# Mutating a nanobody against an archaeal DUF1894 protein

The starting design was a nanobody (VHH) modelled against a DUF1894 domain-containing protein from Candidatus Woesearchaeota archaeon. All structures and binding effects here were predicted by computer, not measured in a lab.

Target sequence: MIVRRCSTKGAFEAIPEKNINLNLYKIKLKYETIADLPILVLIKYNNYEITCYKNGKLIIRKCEIKEEAEKIANKIYEDAK

Starting nanobody: QVQLVETGGGLVQAGGSLRLSCVASGGTSGINGMGWFRQAPGKERDFVAGINFPPNSPYYQDSVKGRFTISRDNAKNTVYLQMNSLKPEDTAVYYCKARVRISPNSFLYANVWGRGTLVTVSS

In silico complex, binder last:
């Protein structure tokens, strides 16, 4: 996976190295869901807000530290298996 | 507003069984998913099992597959967790969670939690 800072302050983008089909149905059960749309869900984890796209892209908001964003992304990818 | 009440917790010997119930009341027509989480002392709250409505397919944490079964009684707005072959490591407070649409045509959701029920598994 590649994690990079977004232009928006306090946000990181995680992009999987391979194309994946992220299981949004599992994510909706494991996390507090704020919004649910056909190709994405918005979830809350601790103080973070994460947009999870069906193609595996993640936008991690309220996160200032790249290493923490990487940990969050790995956790979400693992929980979707 | 939706309210969740868990029942069925208690003390049980290892190898035994318990059935947890979570009854939803209030504006329950907006509920489109329910599940169970657990929190052992000093640990984060962890997912145990859940079910979406639709597709009405259950999902389980790996450590409980084959031992726990989540089921739903839509007529009673109730989900159950049948826990068999209980182990001391299953000891935790078990919480019910519901995902509730804020309004009929909204893509926005509120997440409602019960207050929890204690399950203690003795060796």
């Amino acid at each position: 996976m590649i994690v990079r800072r977004c232009s928006t302050k306090g946000a990181f983008e995680a992009i999987p190295e391979k194309n994946i089909n992220l299981n949004l149905y599992k994510i909706k059960l494991k996390y507090e869901t704020i919004a649910d749309l056909p190709i994405l869900v918005l979830i809350k984890y601790n103080n973070y807000e994460i947009t999870c796209y069906k193609n595996g892209k993640l936008i991690i908001r309220k996160c200032e530290i790249k290493e923490e964003a990487e940990k969050i992304a790995n956790k979400i990818y693992e929980d979707a298996k | 507003q939706v309210q969740l009440v868990e029942t069925g917790g208690g003390l049980v010997q290892a190898g035994g069984s318990l059935r947890l119930s979570c009854v939803a009341s209030g504006g329950t027509s907006g509920i489109n998913g329910m599940g169970w989480f657990r929190q052992a002392p000093g640990k984060e709250r962890d997912f145990v099992a859940g079910i979406n409505f639709p597709p009405n397919s259950p999902y389980y944490q790996d450590s409980v597959k084959g031992r726990f079964t989540i089921s739903r009684d839509n007529a009673k707005n109730t989900v159950y967790l049948q826990m068999n072959s209980l182990k001391p490591e299953d000891t935790a407070v078990y919480y019910c969670k519901a995902r509730v649409r804020i309004s009929p045509n909204s893509f926005l959701y509120a997440n409602v939690w019960g207050r929890g029920t204690l399950v203690t598994v003795s060796s």

Numbering runs sequentially along each chain, not by an antibody scheme.

The nanobody sat across a target helix, loop and strand. Its framework residues F37 and F47 and CDR2 residues N52, P55 and Y59 covered the helix at Y25, K26, L29 and K30. CDR3 followed the target's Y31–T33 loop and paired backbone to backbone with the I34–L37 strand, while framework W113 hydrogen-bonded to target E32.

Each round mutated the current lead, meaning the best design so far, and was compared with it. All mutations were in the nanobody.

## Round 1: Y59->F and Y109->W

Y59 in CDR2 lay against target Y25, K26 and L29. Y109 in CDR3 shared a backbone hydrogen bond with target I34 and touched D36. Predicted affinity was much lower.

Both replacements kept those contacts, and W109 also reached target A35. The contacts don't explain the drop, though tryptophan may have been too bulky beside the strand.

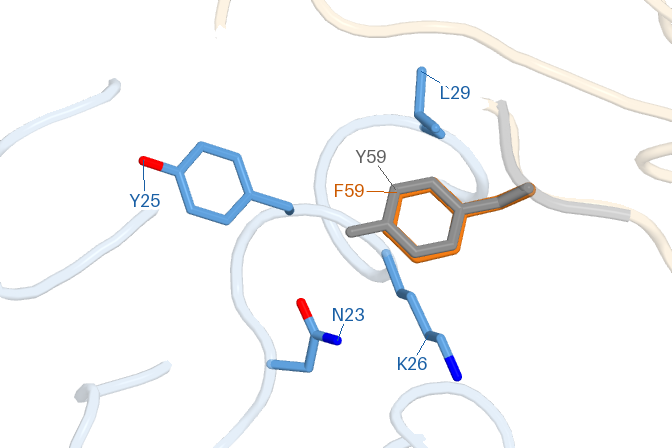
Y59->F beside target N23, Y25, K26 and L29, with the old side chain gray, the new one orange and target residues blue. In every panel, a dashed line is a polar contact in that particular model; only those that persist from model to model count as bonds in the text.

## Round 2: Y59->R and N111->R

Y59 covered the target helix, while N111 in CDR3 touched target E32 and hydrogen-bonded to the T33 backbone. The pair was predicted to be strongly deleterious.

No reliable binding pose emerged. Arginine at 59 may have been repelled by the helix's lysines, but either mutation could have been responsible.

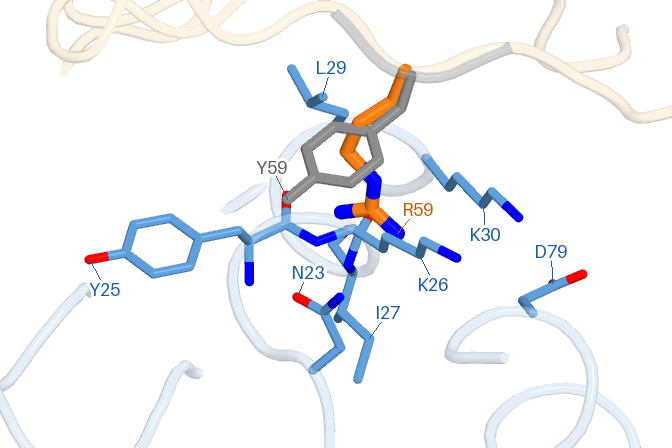
Y59->R, overlaid on the earlier design's pose, near target Y25, K26, L29 and K30.

## Round 3: G50->I and N52->R

In CDR2, G50 grazed target L29, and N52 contacted L29 and hydrogen-bonded to the Y25 backbone. This variant ranked far lower.

Its position on the target was uncertain. Both side chains grew, possibly crowding the helix.

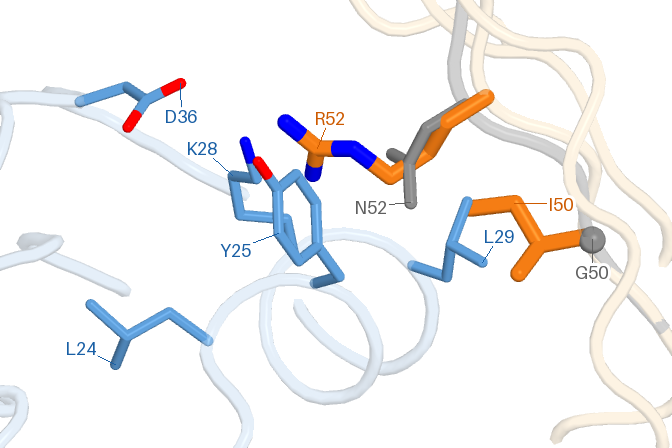
N52->R and G50->I, overlaid on the earlier design's pose, near target Y25, K28 and L29.

## Round 4: M34->V and Y109->I

M34 in CDR1 only brushed target L29, and Y109 met the target strand at I34 and D36. Predicted affinity was higher, and this became the current lead.

V34 stayed peripheral. I109 kept the backbone hydrogen bond and packed along target T33, I34, A35 and D36. Beta-branched residues suit strands, so isoleucine plausibly helped, although its effect was not separated from valine's.

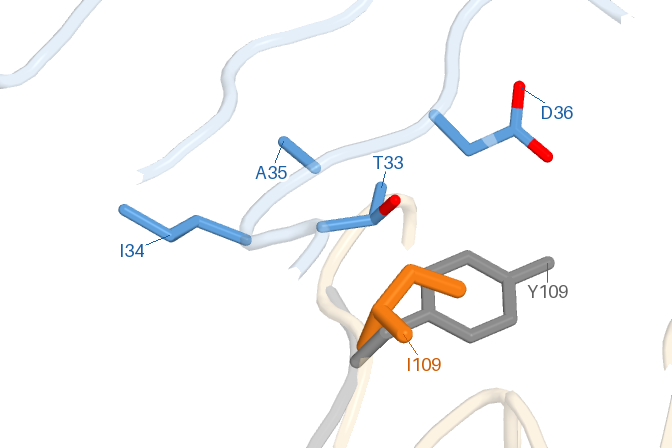
Y109->I beside target T33, I34, A35 and D36.

## Round 5: N32->T and P54->S

N32 in CDR1 had marginal contact with target D36, as did P54 in CDR2 with target Y25. The pair was predicted to be beneficial and was carried forward.

T32 had no consistent contact and S54 still skimmed Y25, but nanobody Y59 gained a hydrogen bond to target N23. Removing a proline may have let CDR2 settle differently.

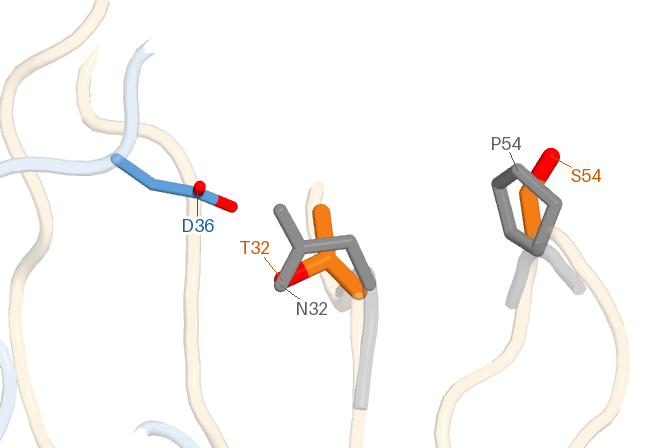
P54->S and N32->T, shown with target D36.

## Round 6: G50->F and S54->A

G50 and S54 lightly touched target L29 and Y25, respectively. The result ranked far below the current lead.

The complex could not be modelled with confidence. A phenyl ring where glycine had no side chain seemed a likelier cause than the loss of serine's hydroxyl.

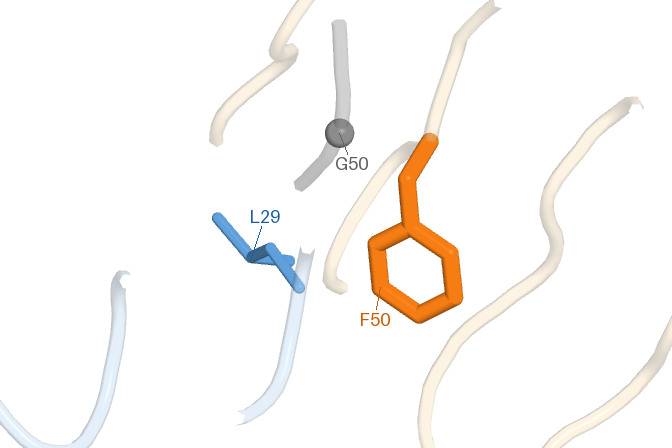
G50->F beside target L29.

## Round 7: F107->E and I109->E

These CDR3 residues held the target strand through backbone hydrogen bonds and packing, F107 at D36 and L37, and I109 from T33 to D36. Predicted affinity fell sharply.

No dependable pose was found. Glutamates would probably suit this largely hydrophobic strand poorly, and could repel its D36.

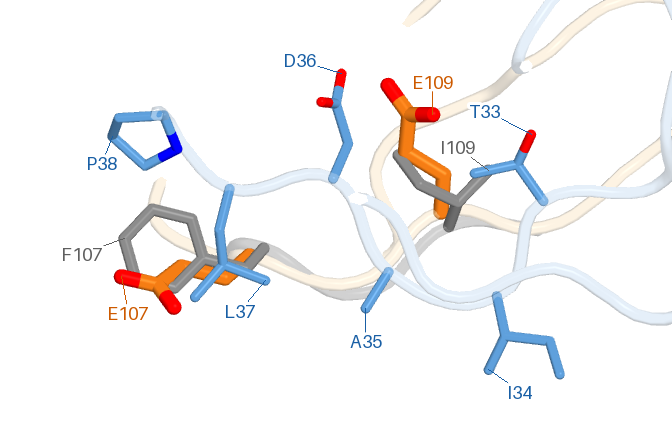
I109->E and F107->E, overlaid on the earlier design's pose, along target T33 to P38.

## Round 8: G50->L and N52->W

G50 sat just within reach of target L29. N52 touched target Y25 and L29 and hydrogen-bonded to the Y25 backbone. Together, the mutations were predicted to be highly deleterious.

The pose was unresolved. As in round 3, added bulk against the helix was a plausible cause.

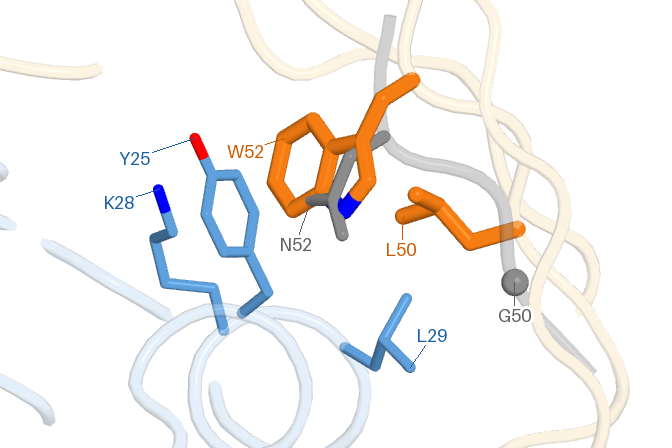
N52->W and G50->L near target Y25, K28 and L29.

## Round 9: P55->Y and S57->D

In CDR2, P55 rested on target Y25 and S57 grazed target L29. The variant ranked much lower.

It had no trustworthy pose. Losing proline may have reshaped the loop, or aspartate may have been poorly tolerated near a leucine.

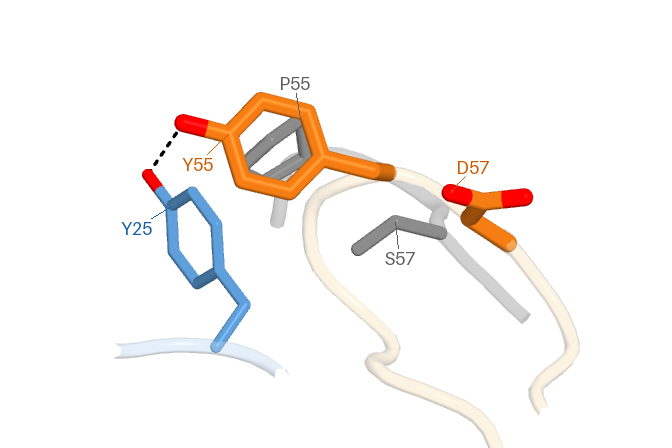
S57->D and P55->Y, shown with target Y25.

## Round 10: V34->F and N111->R

Nanobody V34 had slight contact with target L29, while N111 touched target E32 and bonded to the T33 backbone. Predicted affinity was far lower.

F34 remained marginal. R111 formed a salt bridge with E32 but lost the backbone bond, and nanobody R99 lost its hold on target T33 and the K28 backbone. The new charge pair apparently could not offset those losses, which either mutation might have driven.

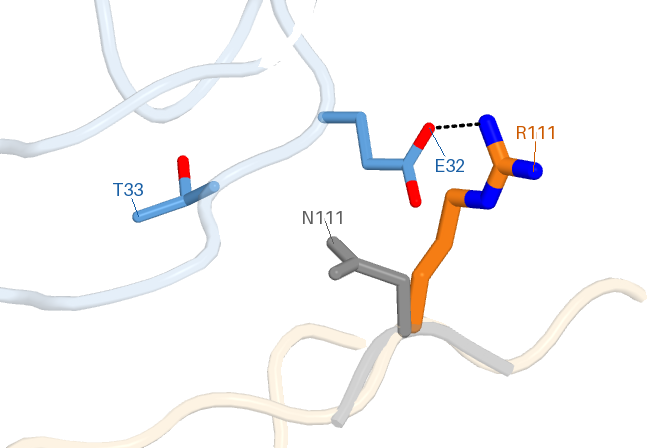
N111->R beside target E32 and T33.

## Round 11: P58->T and R99->L

P58 in CDR2 made no lasting target contact. R99 in CDR3 touched target K28 and T33 and bonded to the K28 backbone, placing its positive charge near that lysine's. This pair ranked higher and became the current lead.

T58 stayed off the target, while L99 packed against K28 and L29. Nanobody N52 switched its hydrogen bond from the Y25 backbone to K28 and left L29, and Y59 lost its bond to N23. Trading charge repulsion for hydrophobic packing was the likely gain, though T58 may have contributed.

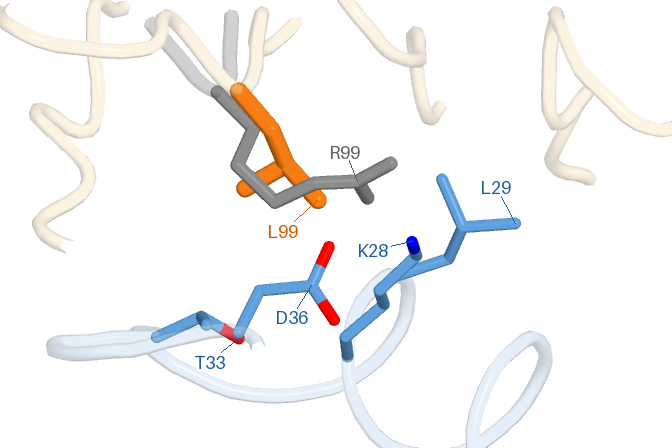
R99->L near target K28, L29, T33 and D36.

## Round 12: N52->L and L99->Q

N52 touched target Y25 and hydrogen-bonded to K28, while L99 lay against target K28 and L29. The prediction was strongly deleterious.

L52 packed on Y25, K28 and L29, and Q99 bonded to T33 and the K28 backbone. Elsewhere, nanobody Y59 left target N23, and R101 lost a hydrogen bond to the target's D36 backbone. Swapping the polar and hydrophobic roles of 52 and 99 apparently fitted the helix less well.

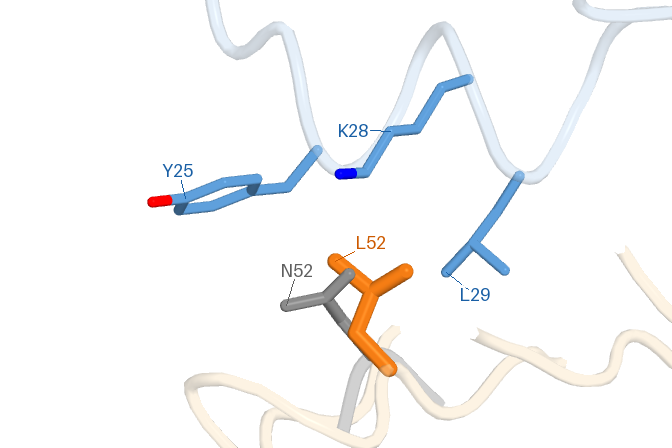
N52->L beside target Y25, K28 and L29.

## Round 13: G33->S and Y59->H

G33 in CDR1 brushed target L29, and Y59 spanned target N23, Y25, K26 and L29. The pair was predicted to be neutral, so the current lead stayed.

S33 skimmed K28 and L29, while H59 retained only K26 and L29. Nanobody N52 returned from K28 to L29 and the Y25 backbone, L99 shifted from L29 to T33, and R101 lost its D36 backbone bond. These gains and losses may have cancelled out.

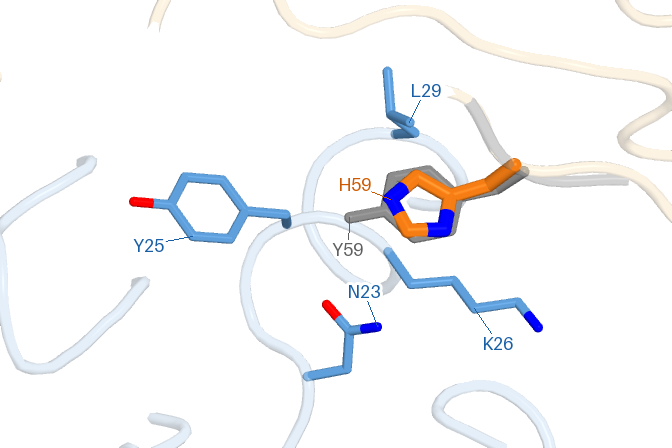
Y59->H near target N23, Y25, K26 and L29.

## Round 14: Y59->F and L108->Y

Y59 covered the same helix patch, and L108 in CDR3 grazed target I34 and A35. Predicted affinity was about unchanged, and neither mutation was kept.

F59 preserved tyrosine's contacts, suggesting the hydroxyl was dispensable here. Y108 packed on A35, but nanobody I109 lost its packing against target I34. The result pointed to W109 as round 1's problem, although the backgrounds differed.

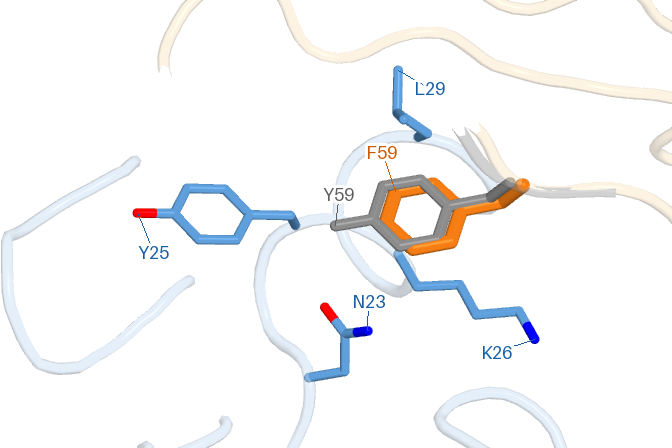
Y59->F near target N23, Y25, K26 and L29.

## Round 15: V34->I and F107->Y

Nanobody V34 hardly touched target L29, while F107 contacted target L37 and paired with the D36 backbone. The variant ranked about level and was not adopted.

The new isoleucine remained peripheral. Y107 kept phenylalanine's contacts and added target A35, so either ring seemed acceptable.

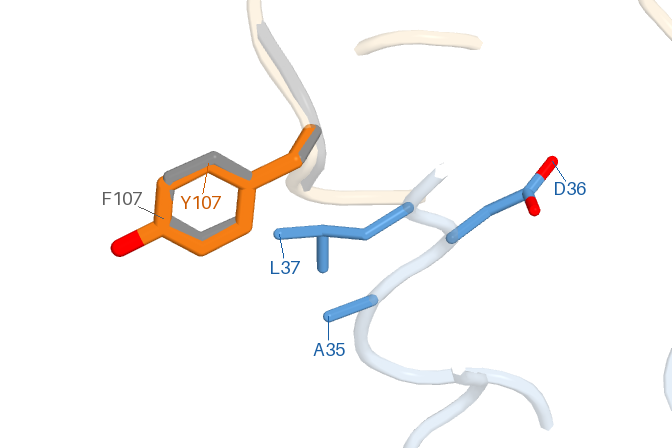
F107->Y beside target A35, D36 and L37.

## Round 16: G50->P and F107->Y

G50 was at the fringe of target L29, and F107 met the target strand at D36 and L37. This combination ranked lower.

Y107 kept its backbone bond and packed on D36 and L37. P50 pressed against L29, nanobody K97 gained a bond to the L29 backbone, and L99 reached T33. However, N52 lost its K28 bond, and Y59 left N23 and L29. Since Y107 was tolerated in round 15, proline probably disturbed CDR2.

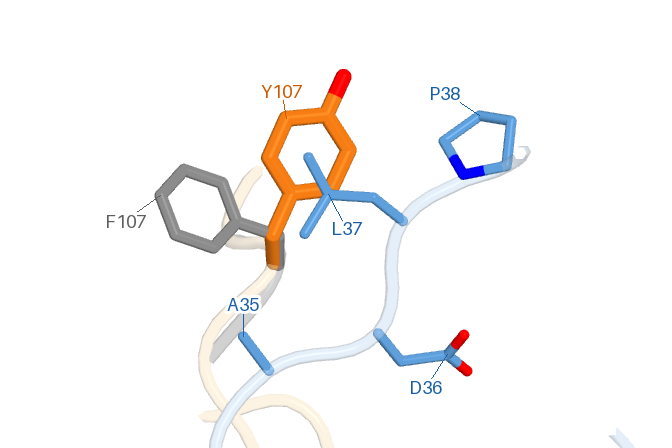
F107->Y near target A35, D36, L37 and P38.

## Round 17: I51->W and K97->L

I51 in CDR2 made glancing contact with target L29, and K97 in CDR3 hydrogen-bonded to the target's Y31 backbone. A large drop in affinity was predicted.

The nanobody could not be placed reliably. Leucine cannot make lysine's side-chain hydrogen bond, and tryptophan may also have strained CDR2.

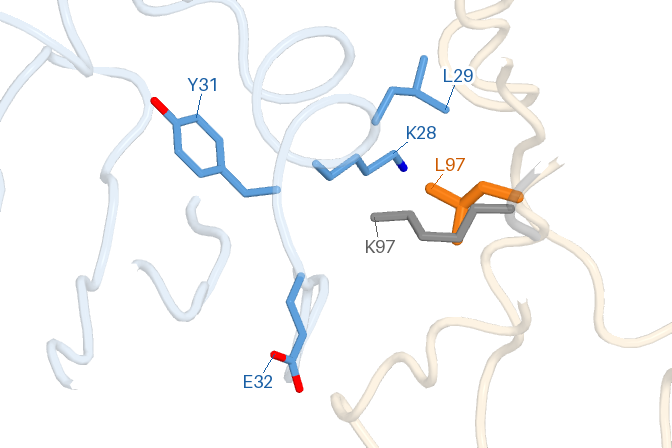
K97->L, overlaid on the earlier design's pose, near target K28, L29, Y31 and E32.

## Round 18: N52->R and I102->A

N52 touched target Y25 and bonded to K28, whereas I102 in CDR3 had no persistent contact. The design ranked far lower.

A102 stayed clear of the target, and R52 kept Y25 but lost the K28 bond. Nanobody K97 gained a bond to the L29 backbone, while P55 left Y25, Y59 left N23 and R101 lost its D36 backbone bond. A long, positive side chain near K28 was the likelier cause.

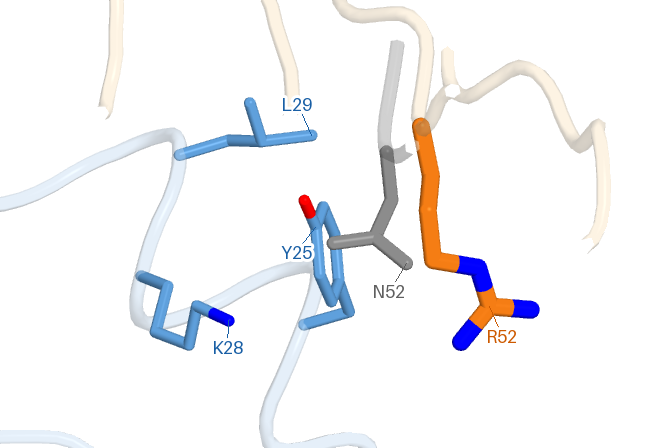
N52->R beside target Y25, K28 and L29.

## The best design and what the target wants

The round 11 design finished on top, carrying N32->T, M34->V, P54->S, P58->T, R99->L and Y109->I. It ranked far higher than the start, with a confidently predicted interface.

Final nanobody: QVQLVETGGGLVQAGGSLRLSCVASGGTSGITGVGWFRQAPGKERDFVAGINFSPNSTYYQDSVKGRFTISRDNAKNTVYLQMNSLKPEDTAVYYCKALVRISPNSFLIANVWGRGTLVTVSS

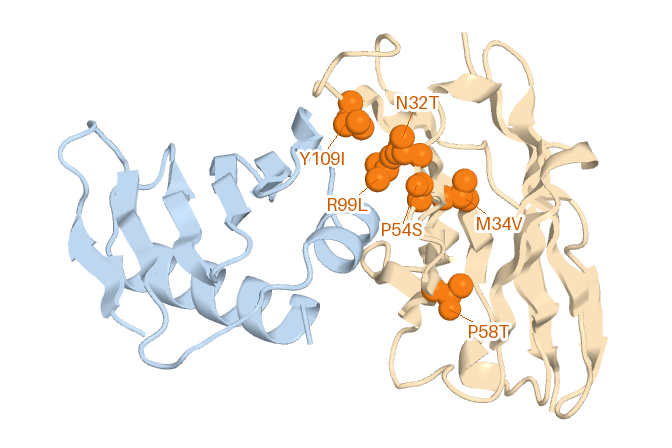
The whole final complex, with the target pale blue, the nanobody pale orange and side chains that differ from the start as orange spheres.

Against the target helix, the predictions favored a mostly hydrophobic nanobody surface: F37 and F47 by target L29 and K30, P55 on Y25, an aromatic ring at 59, and leucine at 99 against K28 and L29. Glycine at 50 and a small, polar asparagine at 52 were preferred to every alternative tried.

Along the target loop and strand, they favored keeping backbone hydrogen bonds: nanobody K97 to Y31, N111 to T33, I109 to I34, and F107 and R101 to D36, with R101 also forming a salt bridge there. Position 107 suited phenylalanine or tyrosine, and 109 a branched hydrophobic residue.

Because mutations came in pairs, these single-position preferences are inferences. With that caveat, the predictions favored avoiding bulk at 50 and 52, positive charge near target K28, acidic residues facing the strand, and trading the backbone bond at 111 for a salt bridge.